# Nanobody mutations at the surface of an AlpA family regulator

The target is an AlpA family phage regulatory protein from Xanthomonadaceae. The binding site is largely helical, with adjoining loops, and mixes nonpolar side chains with polar groups and arginines.

Target sequence: MASEKIDLILKMPAVVTITSLSESSIRRGMRNGIFPACKKLGPRAIGWPESAIRAWVAGTAALSAPQGGPPSGSSS

Starting nanobody (VHH) sequence: QVQLQESGGGLVQAGGSLRLSCAASGRTFSIHGMGWFRQAPGKEREFVAAIIRKSGFTYDADSVKGRFAISRDNAKNTVYLQMNSLKPEDTAVYYCAAQALYDGPDELYEEYYWGQGTQVTVSS

Residues are numbered sequentially along each chain, not by an antibody scheme. Every structure and outcome here comes from computation, not from a binding measurement. Each round mutates the best design so far and is judged against it.

## Round 1: S55->L and Y59->A

With S55->L and Y59->A in CDR2, the design scores below the start. S55 hydrogen bonds to the backbone of target I18 and, through its own backbone, to target S20. Leucine loses both bonds and rests against target T17. Alanine touches target V57 but gives up the tyrosine's packing on target R54 and A58. Either loss could be responsible, and neither mutation is kept.

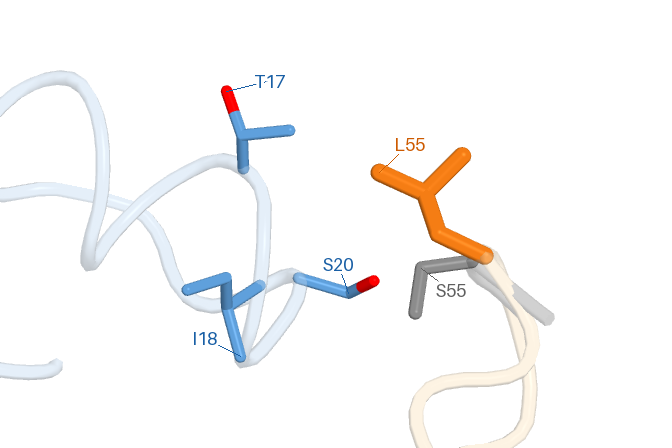
S55->L near target T17, I18 and S20, with the old side chain gray, the new one orange and target residues blue. Throughout, dashed lines are the polar contacts of just the one model drawn; only those that persist from model to model count as bonds in the text.

## Round 2: L108->Q and E110->T

The CDR3 mutations L108->Q and E110->T are expected to reduce affinity and are dropped. L108 lies against target R28 and G29. Glutamine adds hydrogen bonds to the target backbone at S25 and G29, but the pose shifts and binder G104 loses its backbone bond to target R28. T110 largely loses the glutamate's contact with target I34. The new bonds may not repay the cost of taking a polar amide out of water.

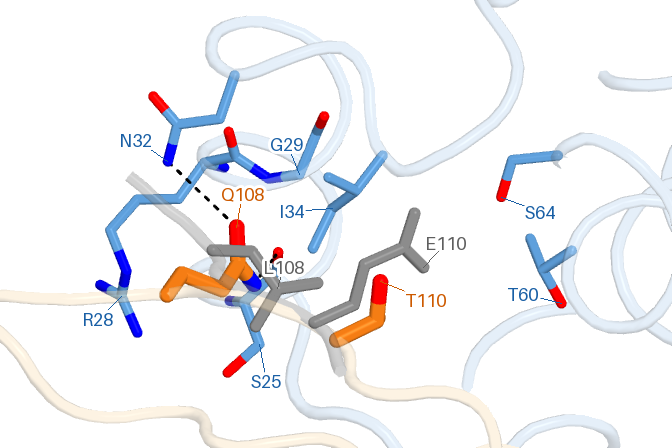
L108->Q and E110->T with target S25, R28, G29, N32 and I34.

## Round 3: Q99->R

Q99->R in CDR3 is predicted to stabilize the complex. Glutamine only grazes target W56 and T60, whereas the longer arginine packs against W56 and hydrogen bonds to its backbone. The pose shifts, moving binder Y112 from target T60 to A62. The added reach probably explains the gain, and R99 is carried forward.

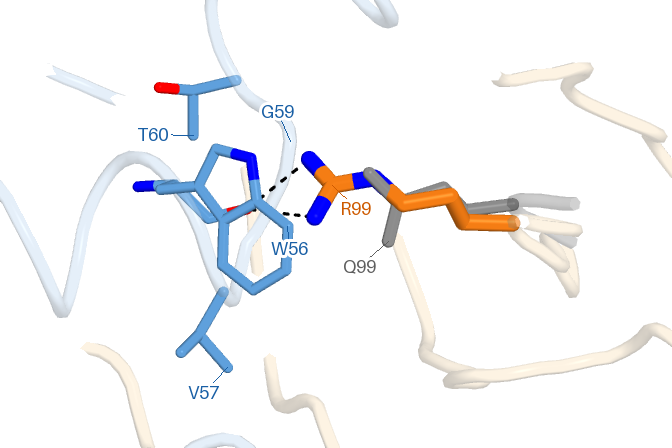
Q99->R beside target W56, V57, G59 and T60.

## Round 4: L101->T, L108->Y and E110->G

The modelled interface deteriorates sharply with L101->T, L108->Y and E110->G in CDR3. Beforehand, L101 covers target L21 and W56, L108 lies along target R28, G29 and I34, and E110 also touches I34. The variant has no reliable pose. Lost nonpolar surface, a crowding ring or a looser loop could each contribute, and all three mutations are discarded.

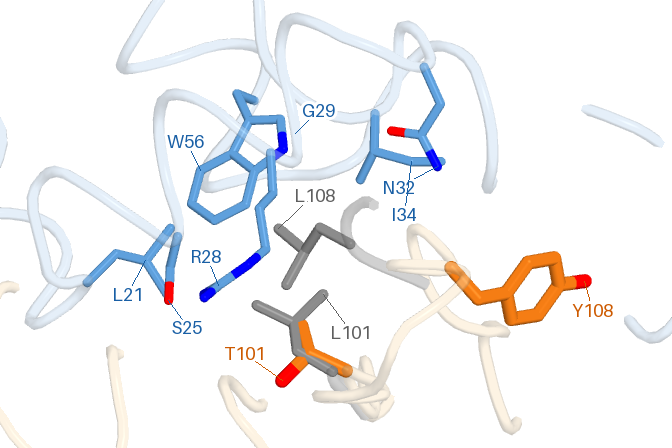
L108->Y and L101->T, laid onto the earlier design's pose, with target L21, R28, G29, I34 and W56.

## Round 5: L108->I and Y112->F

Predicted affinity rises with L108->I and Y112->F in CDR3, and both are kept. Isoleucine retains the packing on target R28 and I34 and the backbone bond to target N32, while trading contact with target G29 for packing on N32. Phenylalanine meets target A62 and L63 as tyrosine did. A better fit at 108 or the absence of a hydroxyl beside those nonpolar residues might explain the gain.

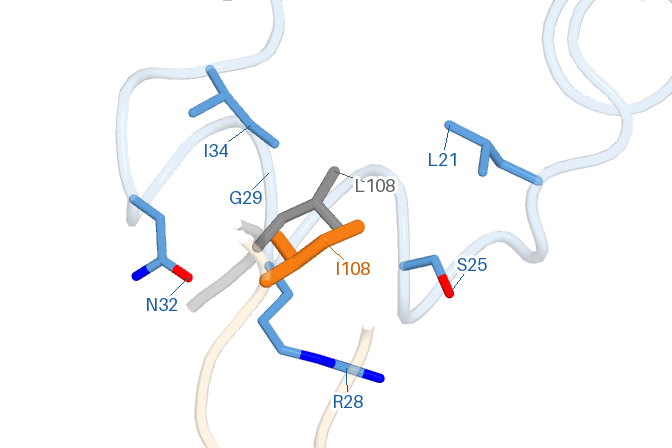
L108->I among target S25, R28, G29, N32 and I34.

## Round 6: E107->D and F112->Y

E107->D with F112->Y scores below the best design so far, and both are set aside. Aspartate gains a hydrogen bond to target N32, which glutamate scarcely contacts, but binder I108 stops packing there. Tyrosine still meets target A62 and L63. The result agrees with a preference for phenylalanine at 112, although the accompanying mutation prevents a firm conclusion.

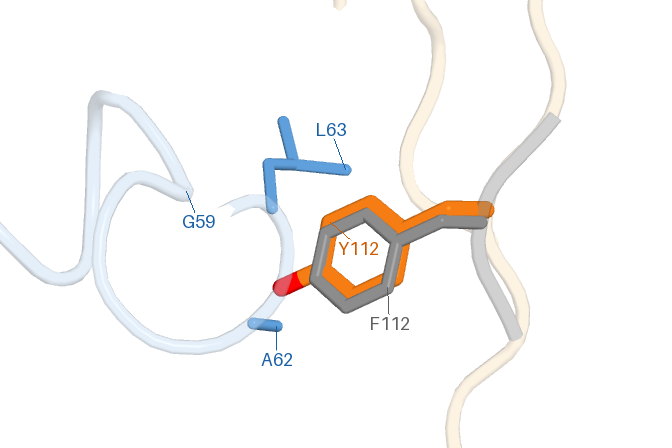
F112->Y next to target G59, A62 and L63.

## Round 7: D103->Y

D103->Y in CDR3 is predicted to destabilize the complex. Aspartate hydrogen bonds to target S25 and forms a salt bridge with target R28. The neutral, bulky tyrosine does neither and only brushes the surface. This single mutation suggests that the carboxylate matters, and D103 stays.

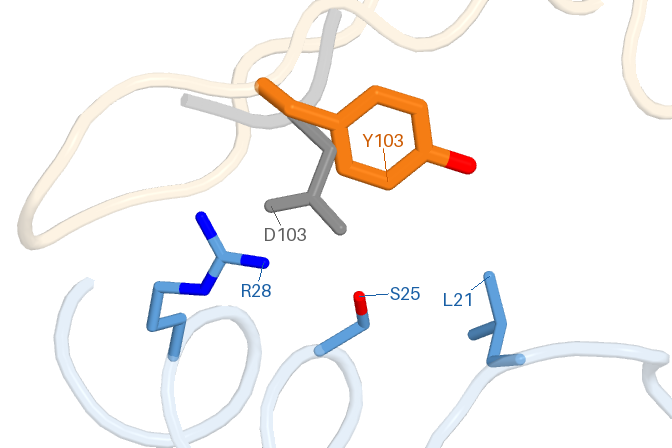
D103->Y near target L21, S25 and R28, with the old binder laid onto the new pose.

## Round 8: F57->Y, Y109->T and E111->L

F57->Y, Y109->T and E111->L leave predicted affinity about the same and are not adopted. In CDR2, either ring at 57 packs on target I18 and V57. In CDR3, position 109 hardly reaches target I34, and 111 has no persistent contact before or after. A preserved ring and two peripheral changes are consistent with so little effect.

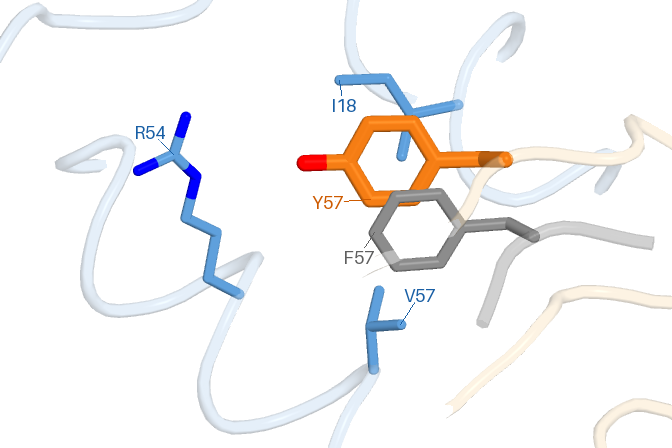
F57->Y with target I18, R54 and V57.

## Round 9: G104->R

The modelled interface scores about level after G104->R in CDR3, so the best design so far stands. Both residues bond to target R28 through their backbone, which may explain why a large side chain is tolerated. Binder P105 gains a backbone bond to the same arginine without evident benefit.

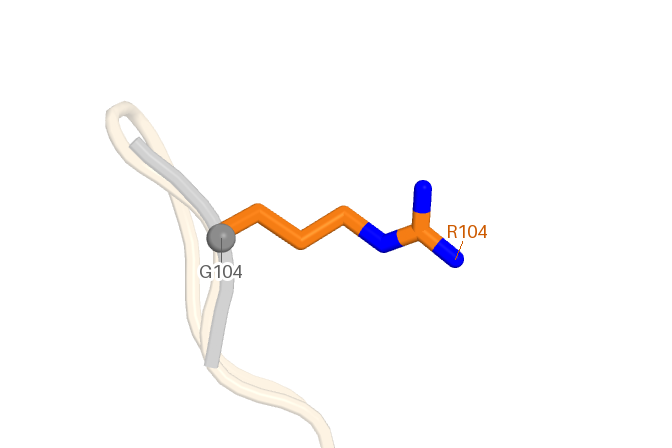
G104->R, with no target residue close enough to be drawn.

## Round 10: F57->M and R99->W

Predicted affinity falls steeply with F57->M and R99->W, and neither is retained. No dependable pose emerges. Methionine removes the ring that lay on target I18 and V57, and rigid tryptophan is unlikely to reproduce arginine's reach to the backbone of target W56. Their separate effects are unknown.

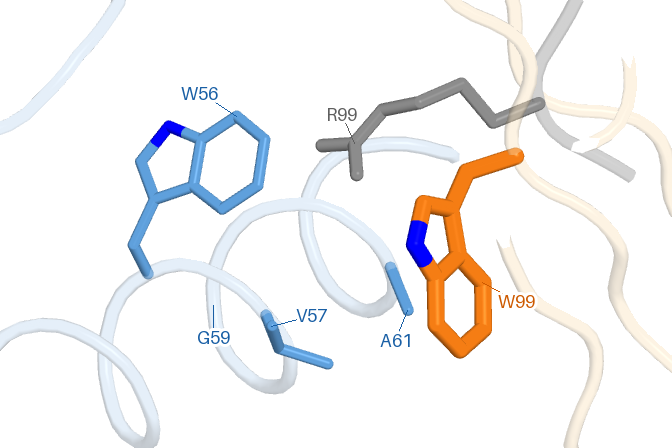
R99->W near target W56, V57, G59 and A61.

## Round 11: R99->V and F112->L

R99->V and F112->L together score far below the best design so far and are dropped. Valine's side chain cannot hydrogen bond to target W56, and leucine replaces the flat ring that met target A62 and L63. The pose is again uncertain. Losing R99 is common to this round and the previous one, which implicates it without isolating it.

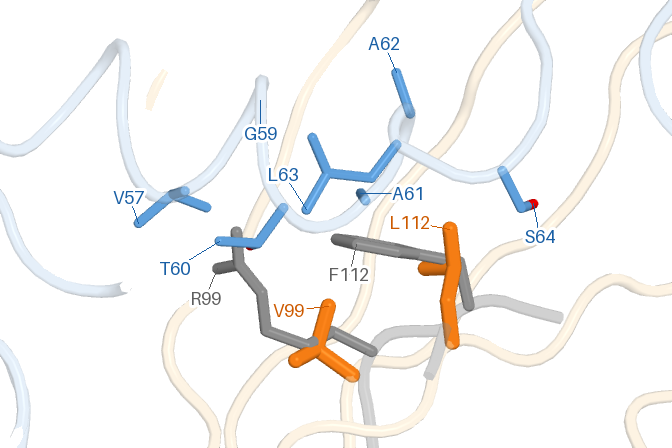
F112->L and R99->V along the target stretch from V57 to S64.

## Round 12: H32->N

H32->N in CDR1 makes essentially no difference to predicted affinity and is not taken up. Asparagine preserves histidine's hydrogen bond to the backbone of target T19 but loses its packing on target W56. Binder L101 gains contact with target L21, while framework contacts are both gained and lost. The imidazole ring appears dispensable.

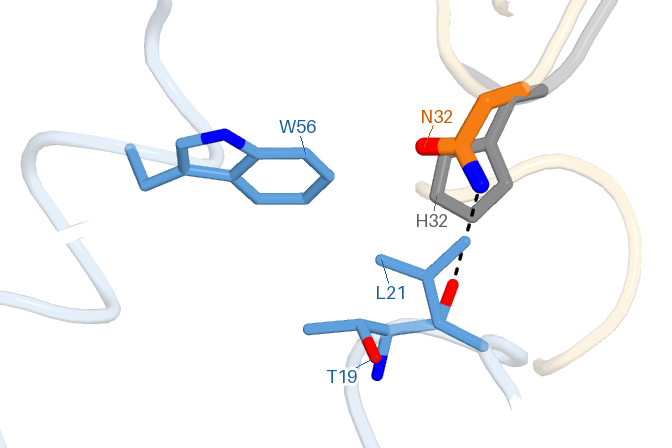
H32->N beside target T19, L21 and W56.

## Round 13: H32->N, F57->Y and G104->R

Combining H32->N, F57->Y and G104->R is expected to enhance affinity, and all three are carried forward. Binder N32 still bonds to the backbone of target T19, Y57 packs on target I18 and V57, and the R104 backbone holds target R28. Binder L101 gains contact with target L21, as it does with H32->N alone. Each mutation appeared earlier in a neutral variant, so small effects may add up, but the contacts do not explain the gain.

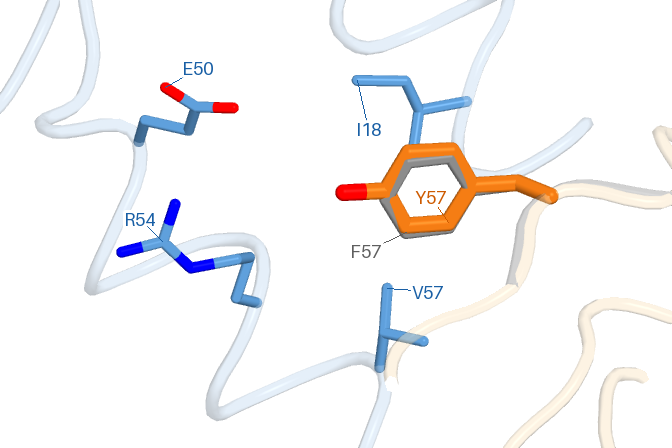
F57->Y with target I18, E50, R54 and V57.

## Round 14: Y59->F, D106->Y and E107->Q

The modelled interface deteriorates with Y59->F, D106->Y and E107->Q, which are not kept. Phenylalanine keeps target R54 but leaves A58 for I18 and V57, while binder A50 and Y57 lose their packing on target V57. Positions 106 and 107 remain marginal contacts. The CDR2 rearrangement may be costly, as may removing two negative charges near target R28.

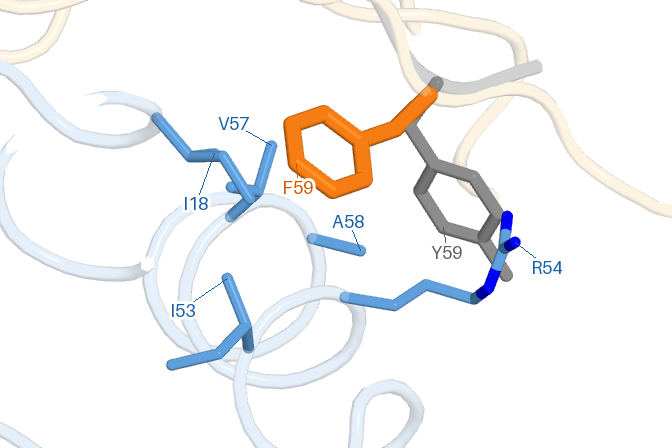
Y59->F among target I18, R54, V57 and A58.

## Round 15: S55->T, L101->F and E110->T

S55->T, L101->F and E110->T are predicted to destabilize the complex strongly and are discarded. T55 keeps the bond to the backbone of target I18 but only packs on target S20, losing the backbone bond there. F101 adds target S25 and I34 to leucine's contacts with L21 and W56, and T110 still touches I34. The contacts do not account for so large a drop, though the phenyl ring may crowd its site.

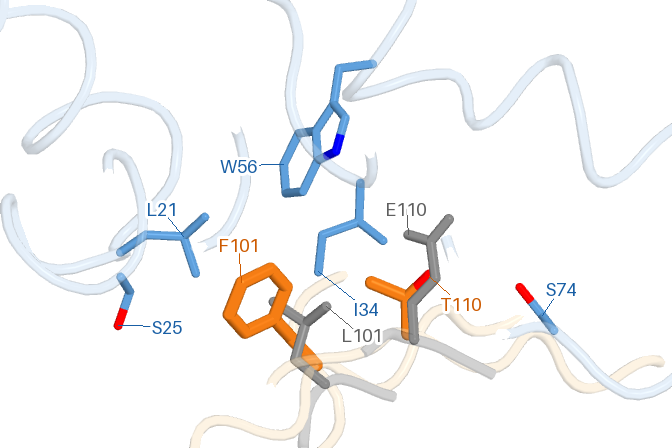
L101->F and E110->T with target L21, S25, I34 and W56.

## Round 16: I52->K

I52->K in CDR2 is expected to reduce affinity greatly and is not adopted. Isoleucine sits against target T19 and V57, whereas the lysine variant yields no trustworthy pose. Placing a flexible, charged side chain in this largely nonpolar contact is the likely cause.

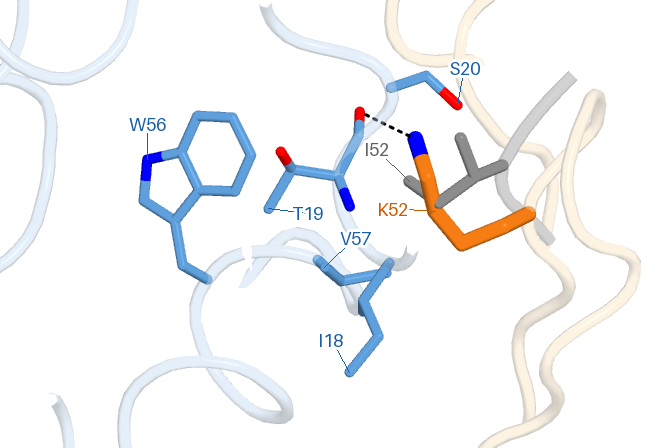
I52->K near target I18, T19, S20, W56 and V57.

## The final design

The best design overall comes from round 13 and carries H32->N, F57->Y, Q99->R, G104->R, L108->I and Y112->F. It scores far above the start, and its interface is predicted with confidence.

Final sequence: QVQLQESGGGLVQAGGSLRLSCAASGRTFSINGMGWFRQAPGKEREFVAAIIRKSGYTYDADSVKGRFAISRDNAKNTVYLQMNSLKPEDTAVYYCAARALYDRPDEIYEEFYWGQGTQVTVSS

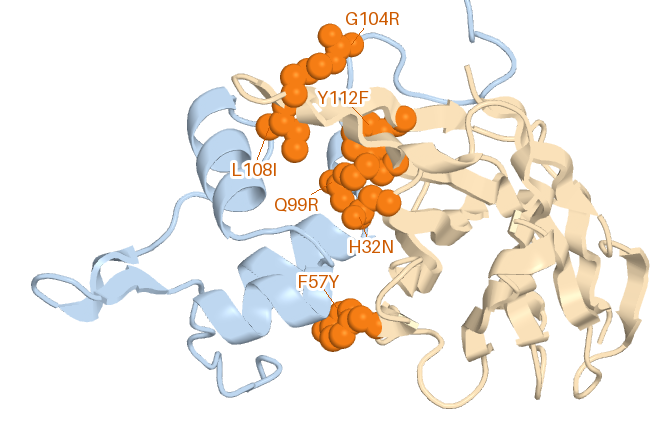
The final complex, with the target pale blue, the binder pale orange and side chains that differ from the start as orange spheres.

## What this target wants from a binder

Single mutations give the clearest guidance. The predictions favor arginine at binder position 99 to reach target W56, aspartate at 103 to engage target S25 and R28, and nonpolar isoleucine at 52 against target T19 and V57.

Less certainly, they favor leucine at 101 on target L21 and W56, isoleucine at 108 on target R28, N32 and I34, and phenylalanine at 112 near target A62. They also support aromatic residues at 57 and 59 over target I18, R54, V57 and A58, with serine at 55 and asparagine or histidine at 32 bonding to the target backbone. Framework F37, R45, F47 and W114 complete the modelled interface, but are never varied.

The predictions argue against a charge at 52, a neutral ring at 103 and, tentatively, polar or aromatic replacements at 101 and 108. Positions 104, 109 and 111 appear more tolerant. Extra contacts alone are a poor guide, since several variants add them and still score below the design they came from.